The target is a DUF1684 domain-containing protein from Bacteroidota.

Target sequence: MKTIVAALLICCFATVQAQNNYNDSIQQYLSKYVKEHEVVTGDNKKGFRFYAPNPAYRFVARFEKAADSKWFNMPTSGKIQKAFRIYGTLYFSKGDTAIQLPVYQSQSLLESPRYRENLFLPFTDLTSGDETYASGRYLDLKLGDIQNGRIVLDFNKAYNPYCAYVTGKYNCPIPPRANQLPIAVMAGEKTFSGHIVAE

Starting minibinder: QRRRLSDEEILERVQEVALRQLRNQPLGSEDDERGGRYVFRVELEPGMRVEVDFDPDDPDRLTVRVELDDDDDD

The predicted pose of the binder on its target:
């Protein structure tokens, strides 16, 4: 009885400390994201909004490489489209909801030694057009992040397309239908509250 | 804490920013008759501003200019 109580207290303290370290890590990441943002500048950076860090939206997803994928033109907010293909699918669950989430390669980036390892993950979810940008959000992953058929998928790092801050300057990819998540992703960047620039 | 990033660290940080530019497909990449070069500026850490010139259609060819902001206004 006494040993069980002492073990429970020790486990509770360790869990709280681990969550605090994670939350600090996300806060540091978001601070860097805001500081290094080149589209939103100066005092307008005060318009960035984020959910509080929440480890419930960090998943270890199973990765399955696509057996056969074809290039397609991903629609954008503008007239220009760019060729992408499904590289693979991420599998994870939120509560009772099983999710399959395609991740993409950009054709134009495959010729780049610098960028060919980058994977693109556009998505919408049940917050889109409510607390988050209506046209969806992005995550970036790398091939090297896939370890033993798994990859960390952390929606606390989800960010807005540049079209959320400026109109008339960018052709921002629109998440495909397969990337419309049936859950509310209450993590990462929220709707920008600052000045939206018209170009 | 760190006063200066190394050249390699600067390049890695710049590449992350350039990737976000490439994701959003700047208008100057295919239909811009002025050549398609893109210049952006970012503060990588307090007192370090970086100017990057790159071609979205050839993103491995980029020029990075680093400006360090000393505390002295003189």
């Amino acid at each position: 009885m006494k040993t069980i109580v002492a073990a429970l207290l020790i486990c509770c303290f360790a869990t709280v400390q681990a969550q605090n370290n994670y939350n600090d890590s996300i806060q540091q990441y978001l601070s860097k994201y805001v500081k290094e943002h080149e589209v939103v500048t100066g005092d307008n950076k005060k318009g960035f909004r984020f959910y509080a860090p929440n480890p419930a939206y960090r998943f270890v997803a199973r990765f399955e490489k696509a057996a056969d994928s074809k290039w397609f033109n991903m629609p954008t907010s503008g007239k220009i489209q760019k060729a992408f293909r499904i590289y693979g699918t991420l599998y994870f669950s939120k509560g009772d909801t099983a999710i399959q989430l395609p991740v993409y390669q950009s054709q134009s980036l495959l010729e780049s030694p610098r960028y060919r390892e980058n994977l693109f993950l556009p998505f919408t979810d049940l917050t889109s057009g409510d607390e988050t940008y209506a046209s969806g959000r992005y995550l970036d992953l790398k091939l090297g992040d896939i370890q033993n058929g798994r990859i960390v998928l952390d929606f606390n790092k989800a960010y807005n397309p540049y079209c959320a801050y400026v109109t008339g300057k960018y052709n921002c990819p629109i998440p495909p239908r397969a990337n419309q998540l049936p859950i509310a992703v209450m993590a990462g960047e929220k709707t920008f509250s600052g000045h939206i620039v018209a170009e | 804490q760190r006063r200066r990033l190394s050249d390699e660290e600067i390049l890695e940080r710049v590449q992350e920013v350039a990737l976000r530019q490439l994701r959003n497909q700047p208008l100057g990449s295919e239909d811009d008759e002025r050549g398609g070069r893109y210049v952006f500026r970012v503060e990588l850490e307090p007192g370090m501003r970086v100017e990057v010139d790159f071609d979205p259609d050839d993103p491995d060819r980029l020029t990075v200019r680093v400006e360090l902001d000393d505390d002295d206004d003189d």

All structures and binding effects described here are computed predictions, not measurements.

## Trial 1: positions 21 and 44

Swapping Q to L at position 21 and L to Q at position 44 gives a weaker predicted binder than the parent, here the starting design. Binder Q21 hydrogen-bonds to target E38 and rests against Y162, while binder L44 lies against target E36. The variant cannot be placed reliably, so its contacts offer no explanation.

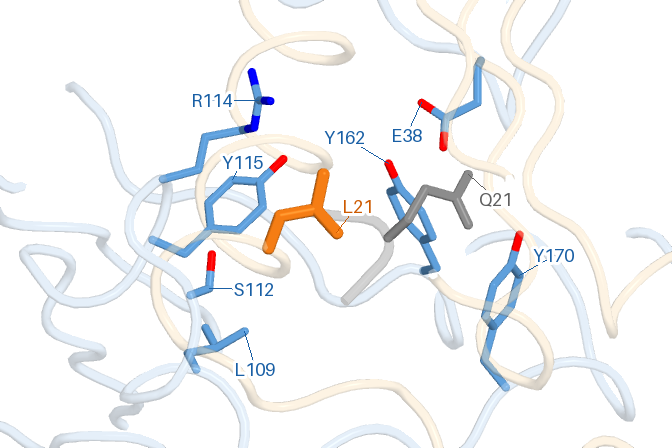
Q to L at position 21, overlaid on the parent's pose near target E38 and Y162, with the old side chain gray, the new orange and target residues blue. These views use one predicted model apiece and draw its polar contacts as dashes; the text counts only contacts that most of the models share.

## Trial 2: positions 20 and 44

For predicted binding, R to M at position 20 with L to Y at position 44 is inconsequential. Methionine keeps arginine's contacts with target Y159 and Y162, and tyrosine takes over leucine's with target E36, which may explain the tie. The parent stays.

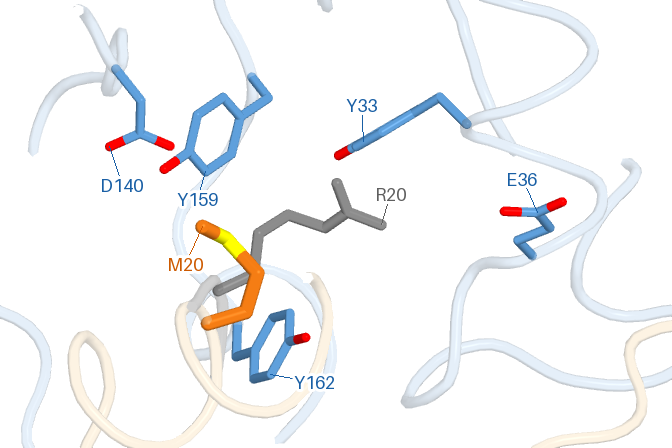
R to M at position 20, with target Y159 and Y162.

## Trial 3: position 40

Computationally, the design carrying F to L at position 40 binds less well than the parent. The original ring lies against target E38, and with leucine no dependable binding arrangement emerges. The ring may provide support that leucine cannot.

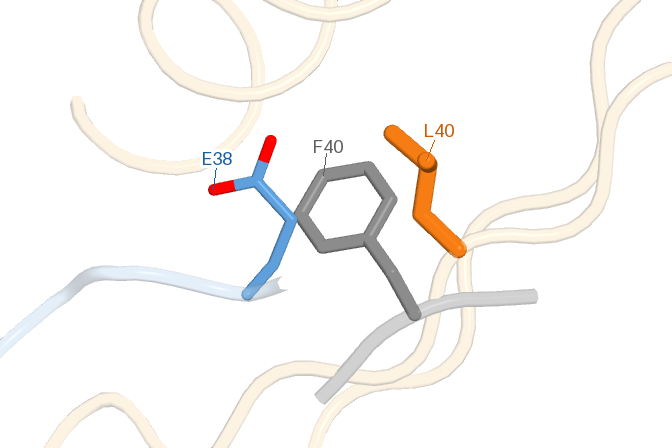
F to L at position 40, with target E38.

## Trial 4: positions 23 and 24

With R to D at position 23 and N to R at position 24, the interface is expected to weaken. Binder R23 forms a salt bridge with target D140, and binder N24 nestles among target Y162, Y170 and C172. The variant has no reliable placement. Aspartate might repel D140 and arginine might crowd asparagine's site, but neither effect is isolated.

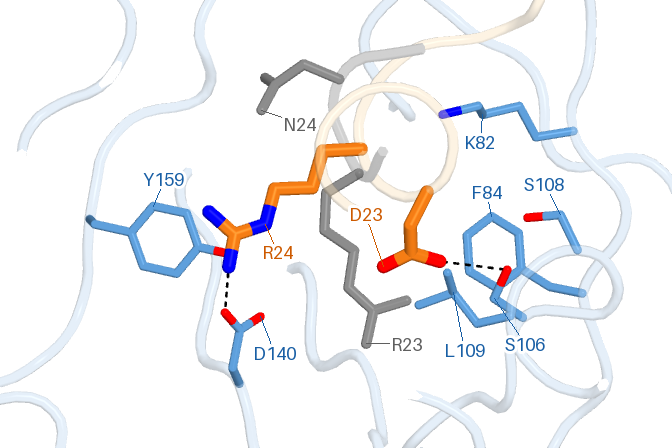
R to D at position 23 and N to R at position 24, with target K82, F84 and D140.

## Trial 5: position 21

The variant with Q to A at position 21 is a far stronger predicted binder than the parent. Alanine gives up the hydrogen bond to target E38 and only grazes E38 and Y162. However, binder Y38 now hydrogen-bonds to target E38, binder Q25 bonds to the backbone of target N171, and binder N24 meets target P161. A small residue on this helix may let its neighbors settle closer. The swap is carried forward.

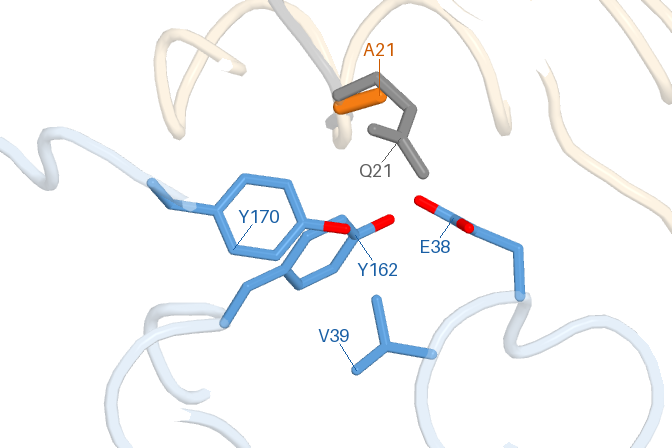
Q to A at position 21, with target E38, Y162 and Y170.

## Trial 6: position 21

For predicted binding, A to L at position 21 is harmful. Despite its size, leucine only brushes target E38, Y162 and Y170. Binder L22 and L27 gain contacts, but binder N24 loses its backbone hydrogen bond to target N171, suggesting that the bulk displaces the end of the helix.

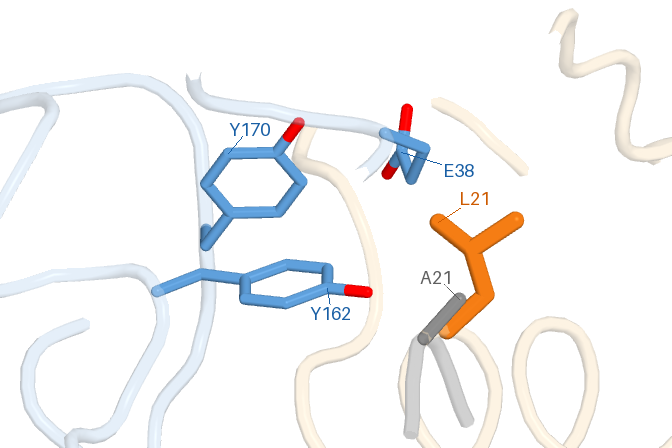
A to L at position 21, with target E38, Y162 and Y170.

## Trial 7: position 13

Computationally, the design carrying R to G at position 13 binds far less well than the parent. Arginine lies along target K32 and forms a salt bridge with target E36, whereas the variant cannot be positioned with confidence. Glycine offers no side chain and may also destabilize the helix.

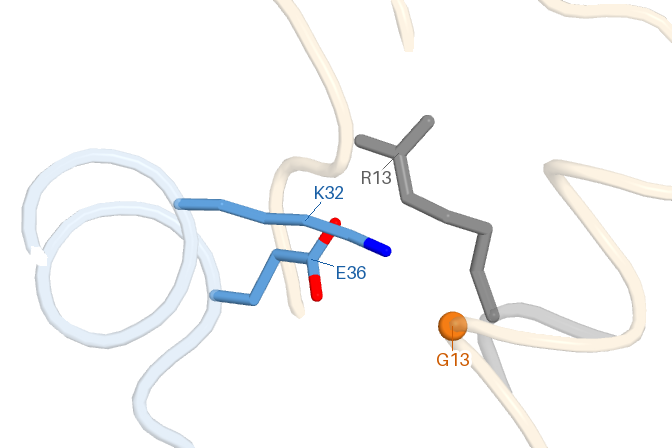
R to G at position 13, with target K32 and E36.

## Trial 8: positions 19 and 30

With L to I at position 19 and E to K at position 30, the interface is expected to become much weaker. Isoleucine retains contact with target Y115 and N118. Lysine removes a like-charge pairing with target E199 but finds no steady partner. Elsewhere, binder L22 gains contacts, while binder R23 and Q25 lose hydrogen bonds to the target backbone. The local contacts do not explain so large a drop.

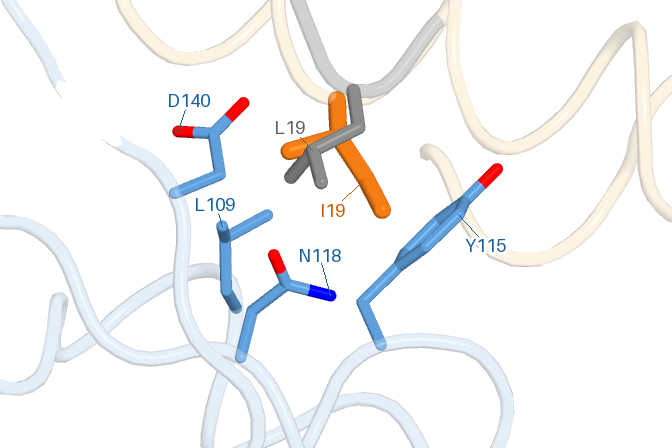
L to I at position 19, with target Y115 and N118.

## Trial 9: position 23

The variant with R to N at position 23 is predicted to bind about as well as the parent, which stays. Asparagine still touches target F120, and its hydrogen bonds to target D140 and Y159 replace the D140 salt bridge and a bond to the target's L119 backbone. Positive charge seems dispensable here.

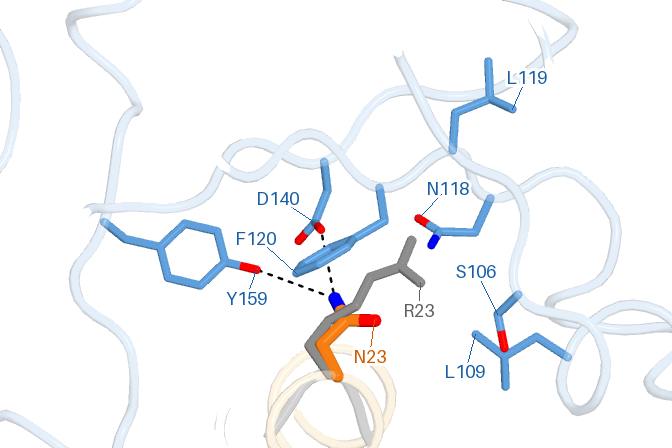
R to N at position 23, with target F120, D140 and Y159.

## Trial 10: positions 15 and 26

For predicted binding, Q to M at position 15 with P to S at position 26 is very harmful. Methionine loses glutamine's contact with target R114, and serine only skims target Y170, where proline sits snugly. Binder Y38 also lets go of target E38. A looser loop may contribute, though either swap could be responsible.

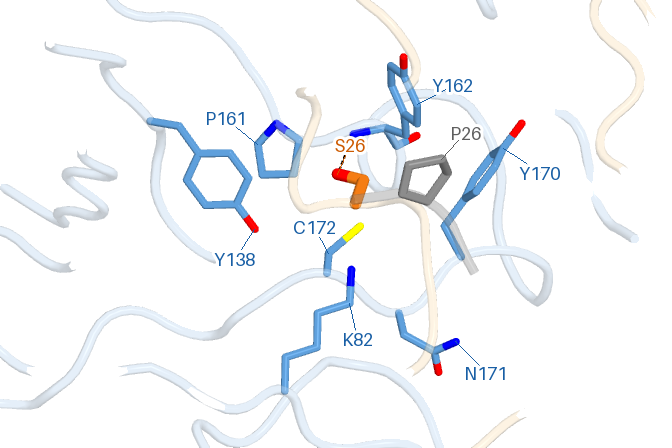
P to S at position 26, with the parent overlaid on the new pose near target Y170 and N171.

## Trial 11: positions 23 and 38

Computationally, the design carrying R to Q at position 23 and Y to F at position 38 binds far less well than the parent. Glutamine keeps only the contact with target F120. Phenylalanine touches target Y162 and Y170 but lacks the hydroxyl that bonds to target E38 and Y170. Both swaps remove polar contacts, so their shares of the loss are unclear.

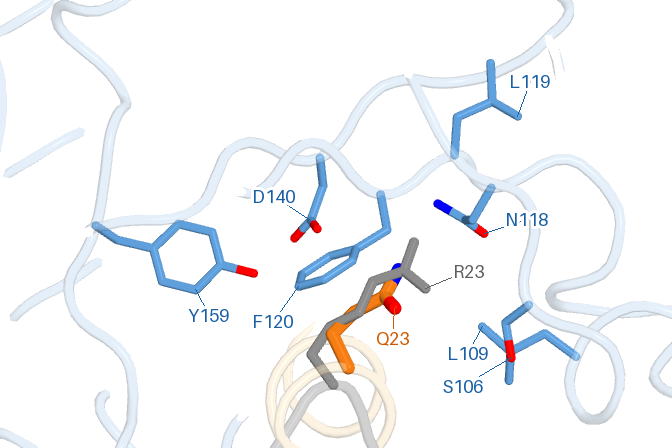
R to Q at position 23, with target F120 and D140.

## Trial 12: positions 23 and 27

With R to L at position 23 and L to D at position 27, the interface is expected to strengthen. The new leucine trades arginine's polar bonds for a nonpolar fit against target L109 and F120, and binder L22 also reaches L109. Aspartate keeps the backbone pairing with target K169 and adds a hydrogen bond to target N171. Either gain could matter, and both swaps are carried forward.

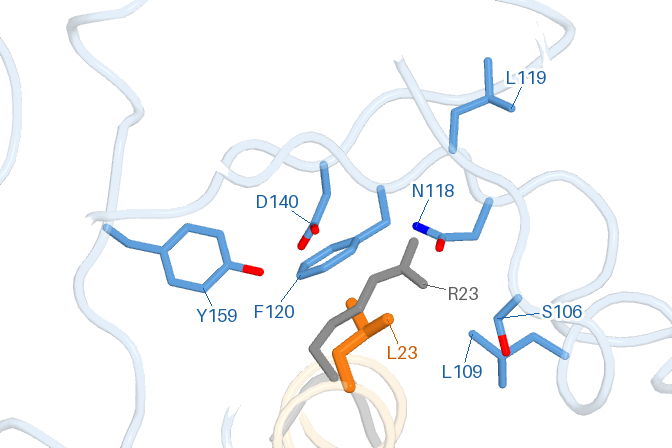
R to L at position 23, with target L109, F120 and D140.

## Trial 13: position 40

The variant with F to W at position 40 is a far weaker predicted binder than the parent. Tryptophan reaches target E36 as well as E38, and the binder's helix gains contacts, but binder N24 and Q25 lose hydrogen bonds to target N171. The larger ring may shift the binder at the expense of those bonds.

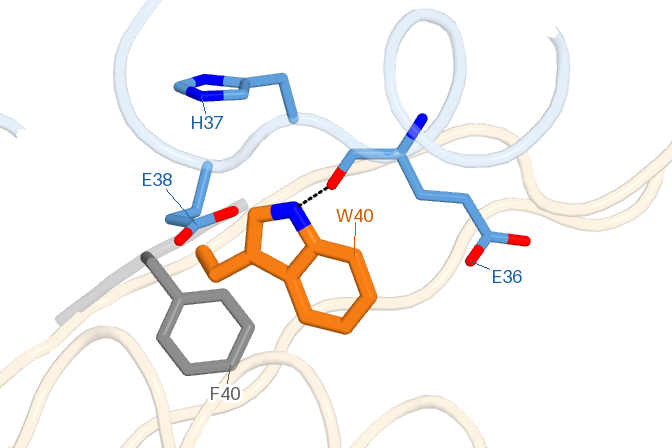
F to W at position 40, with target E36, H37 and E38.

## Trial 14: positions 13 and 15

For predicted binding, R to S at position 13 with Q to E at position 15 makes little difference. Serine hydrogen-bonds to target K32 and E36, replacing both a like-charge pairing and a salt bridge. Glutamate turns a hydrogen bond with target R114 into a salt bridge. These exchanges may balance out, and the parent stays.

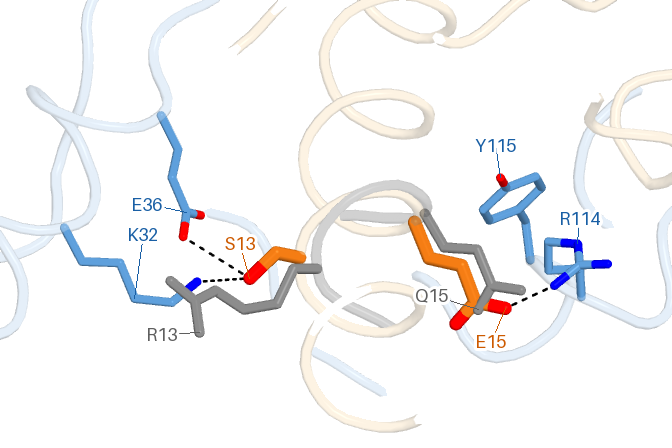
R to S at position 13 and Q to E at position 15, with target K32, E36 and R114.

## Trial 15: positions 21 and 26

Computationally, the design carrying A to F at position 21 and P to L at position 26 binds far less well than the parent. Phenylalanine presses against target E38 and Y162, but leucine loses proline's seat on target Y170, and binder Q25 and D27 lose hydrogen bonds to target N171. Added bulk, lost loop rigidity or both could be the cause.

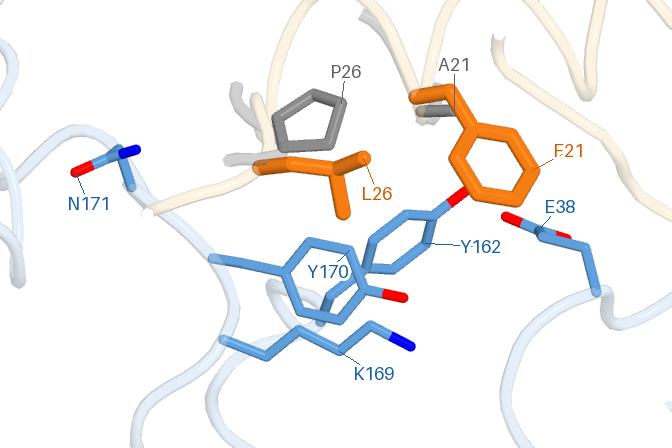
A to F at position 21 and P to L at position 26, with target Y162, Y170 and N171.

## Trial 16: position 52

With V to A at position 52, the interface is expected to be about as strong as before. Neither side chain on this strand makes lasting contact with the target, which probably explains the tie. The parent stays.

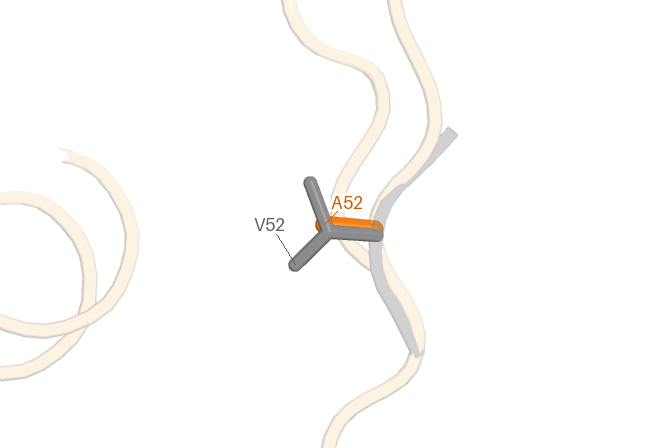
V to A at position 52, with no target residue near enough to draw.

## Trial 17: positions 15 and 40

The variant with Q to Y at position 15 and F to V at position 40 is a far weaker predicted binder than the parent. Tyrosine keeps the contacts with target R114 and adds Y115, but valine hardly reaches target E38, and binder Q25 loses a hydrogen bond to target N171. The other swaps at position 40 make valine the likelier cause, though it is not tested alone.

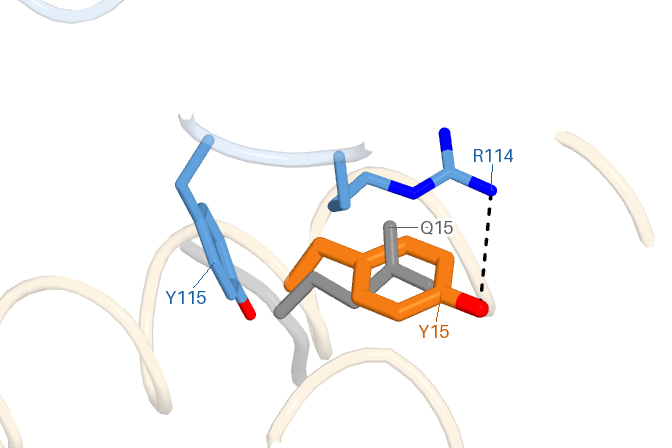
Q to Y at position 15, with target R114 and Y115.

## What the target wants

The best design carries Q to A at position 21, R to L at position 23 and L to D at position 27, and is predicted to bind far better than the start.

Final sequence: QRRRLSDEEILERVQEVALRALLNQPDGSEDDERGGRYVFRVELEPGMRVEVDFDPDDPDRLTVRVELDDDDDD

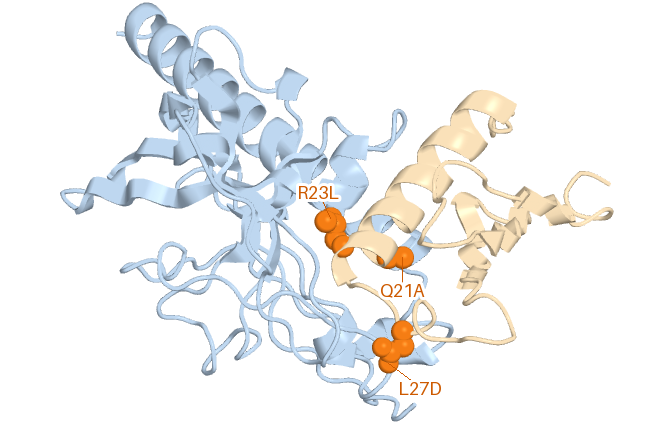
The final complex, with the target pale blue, the binder pale orange and side chains that differ from the start as orange spheres.

On the binder's helix, the predictions favor a small residue at position 21, the only gain traced to a single swap. Nonpolar L19, L22 and L23 cover the target patch around L109, Y115 and F120, although position 23 also accepts arginine or asparagine. Position 13 appears to suit a polar side chain that reaches target K32 and E36.

Binder positions 24 to 27 grip target K169 to C172. The favored design has N24, Q25 and D27 hydrogen-bonding to target N171, and P26 against target Y170, though swaps here come only in pairs. On the binder's strand, the predictions favor F40 against target E38 and, less certainly, the hydroxyl of binder Y38.

They disfavor bulk at position 21, glycine at position 13, and both smaller and larger replacements for F40. Added contacts repeatedly fail to improve predicted binding when hydrogen bonds to target N171 are lost.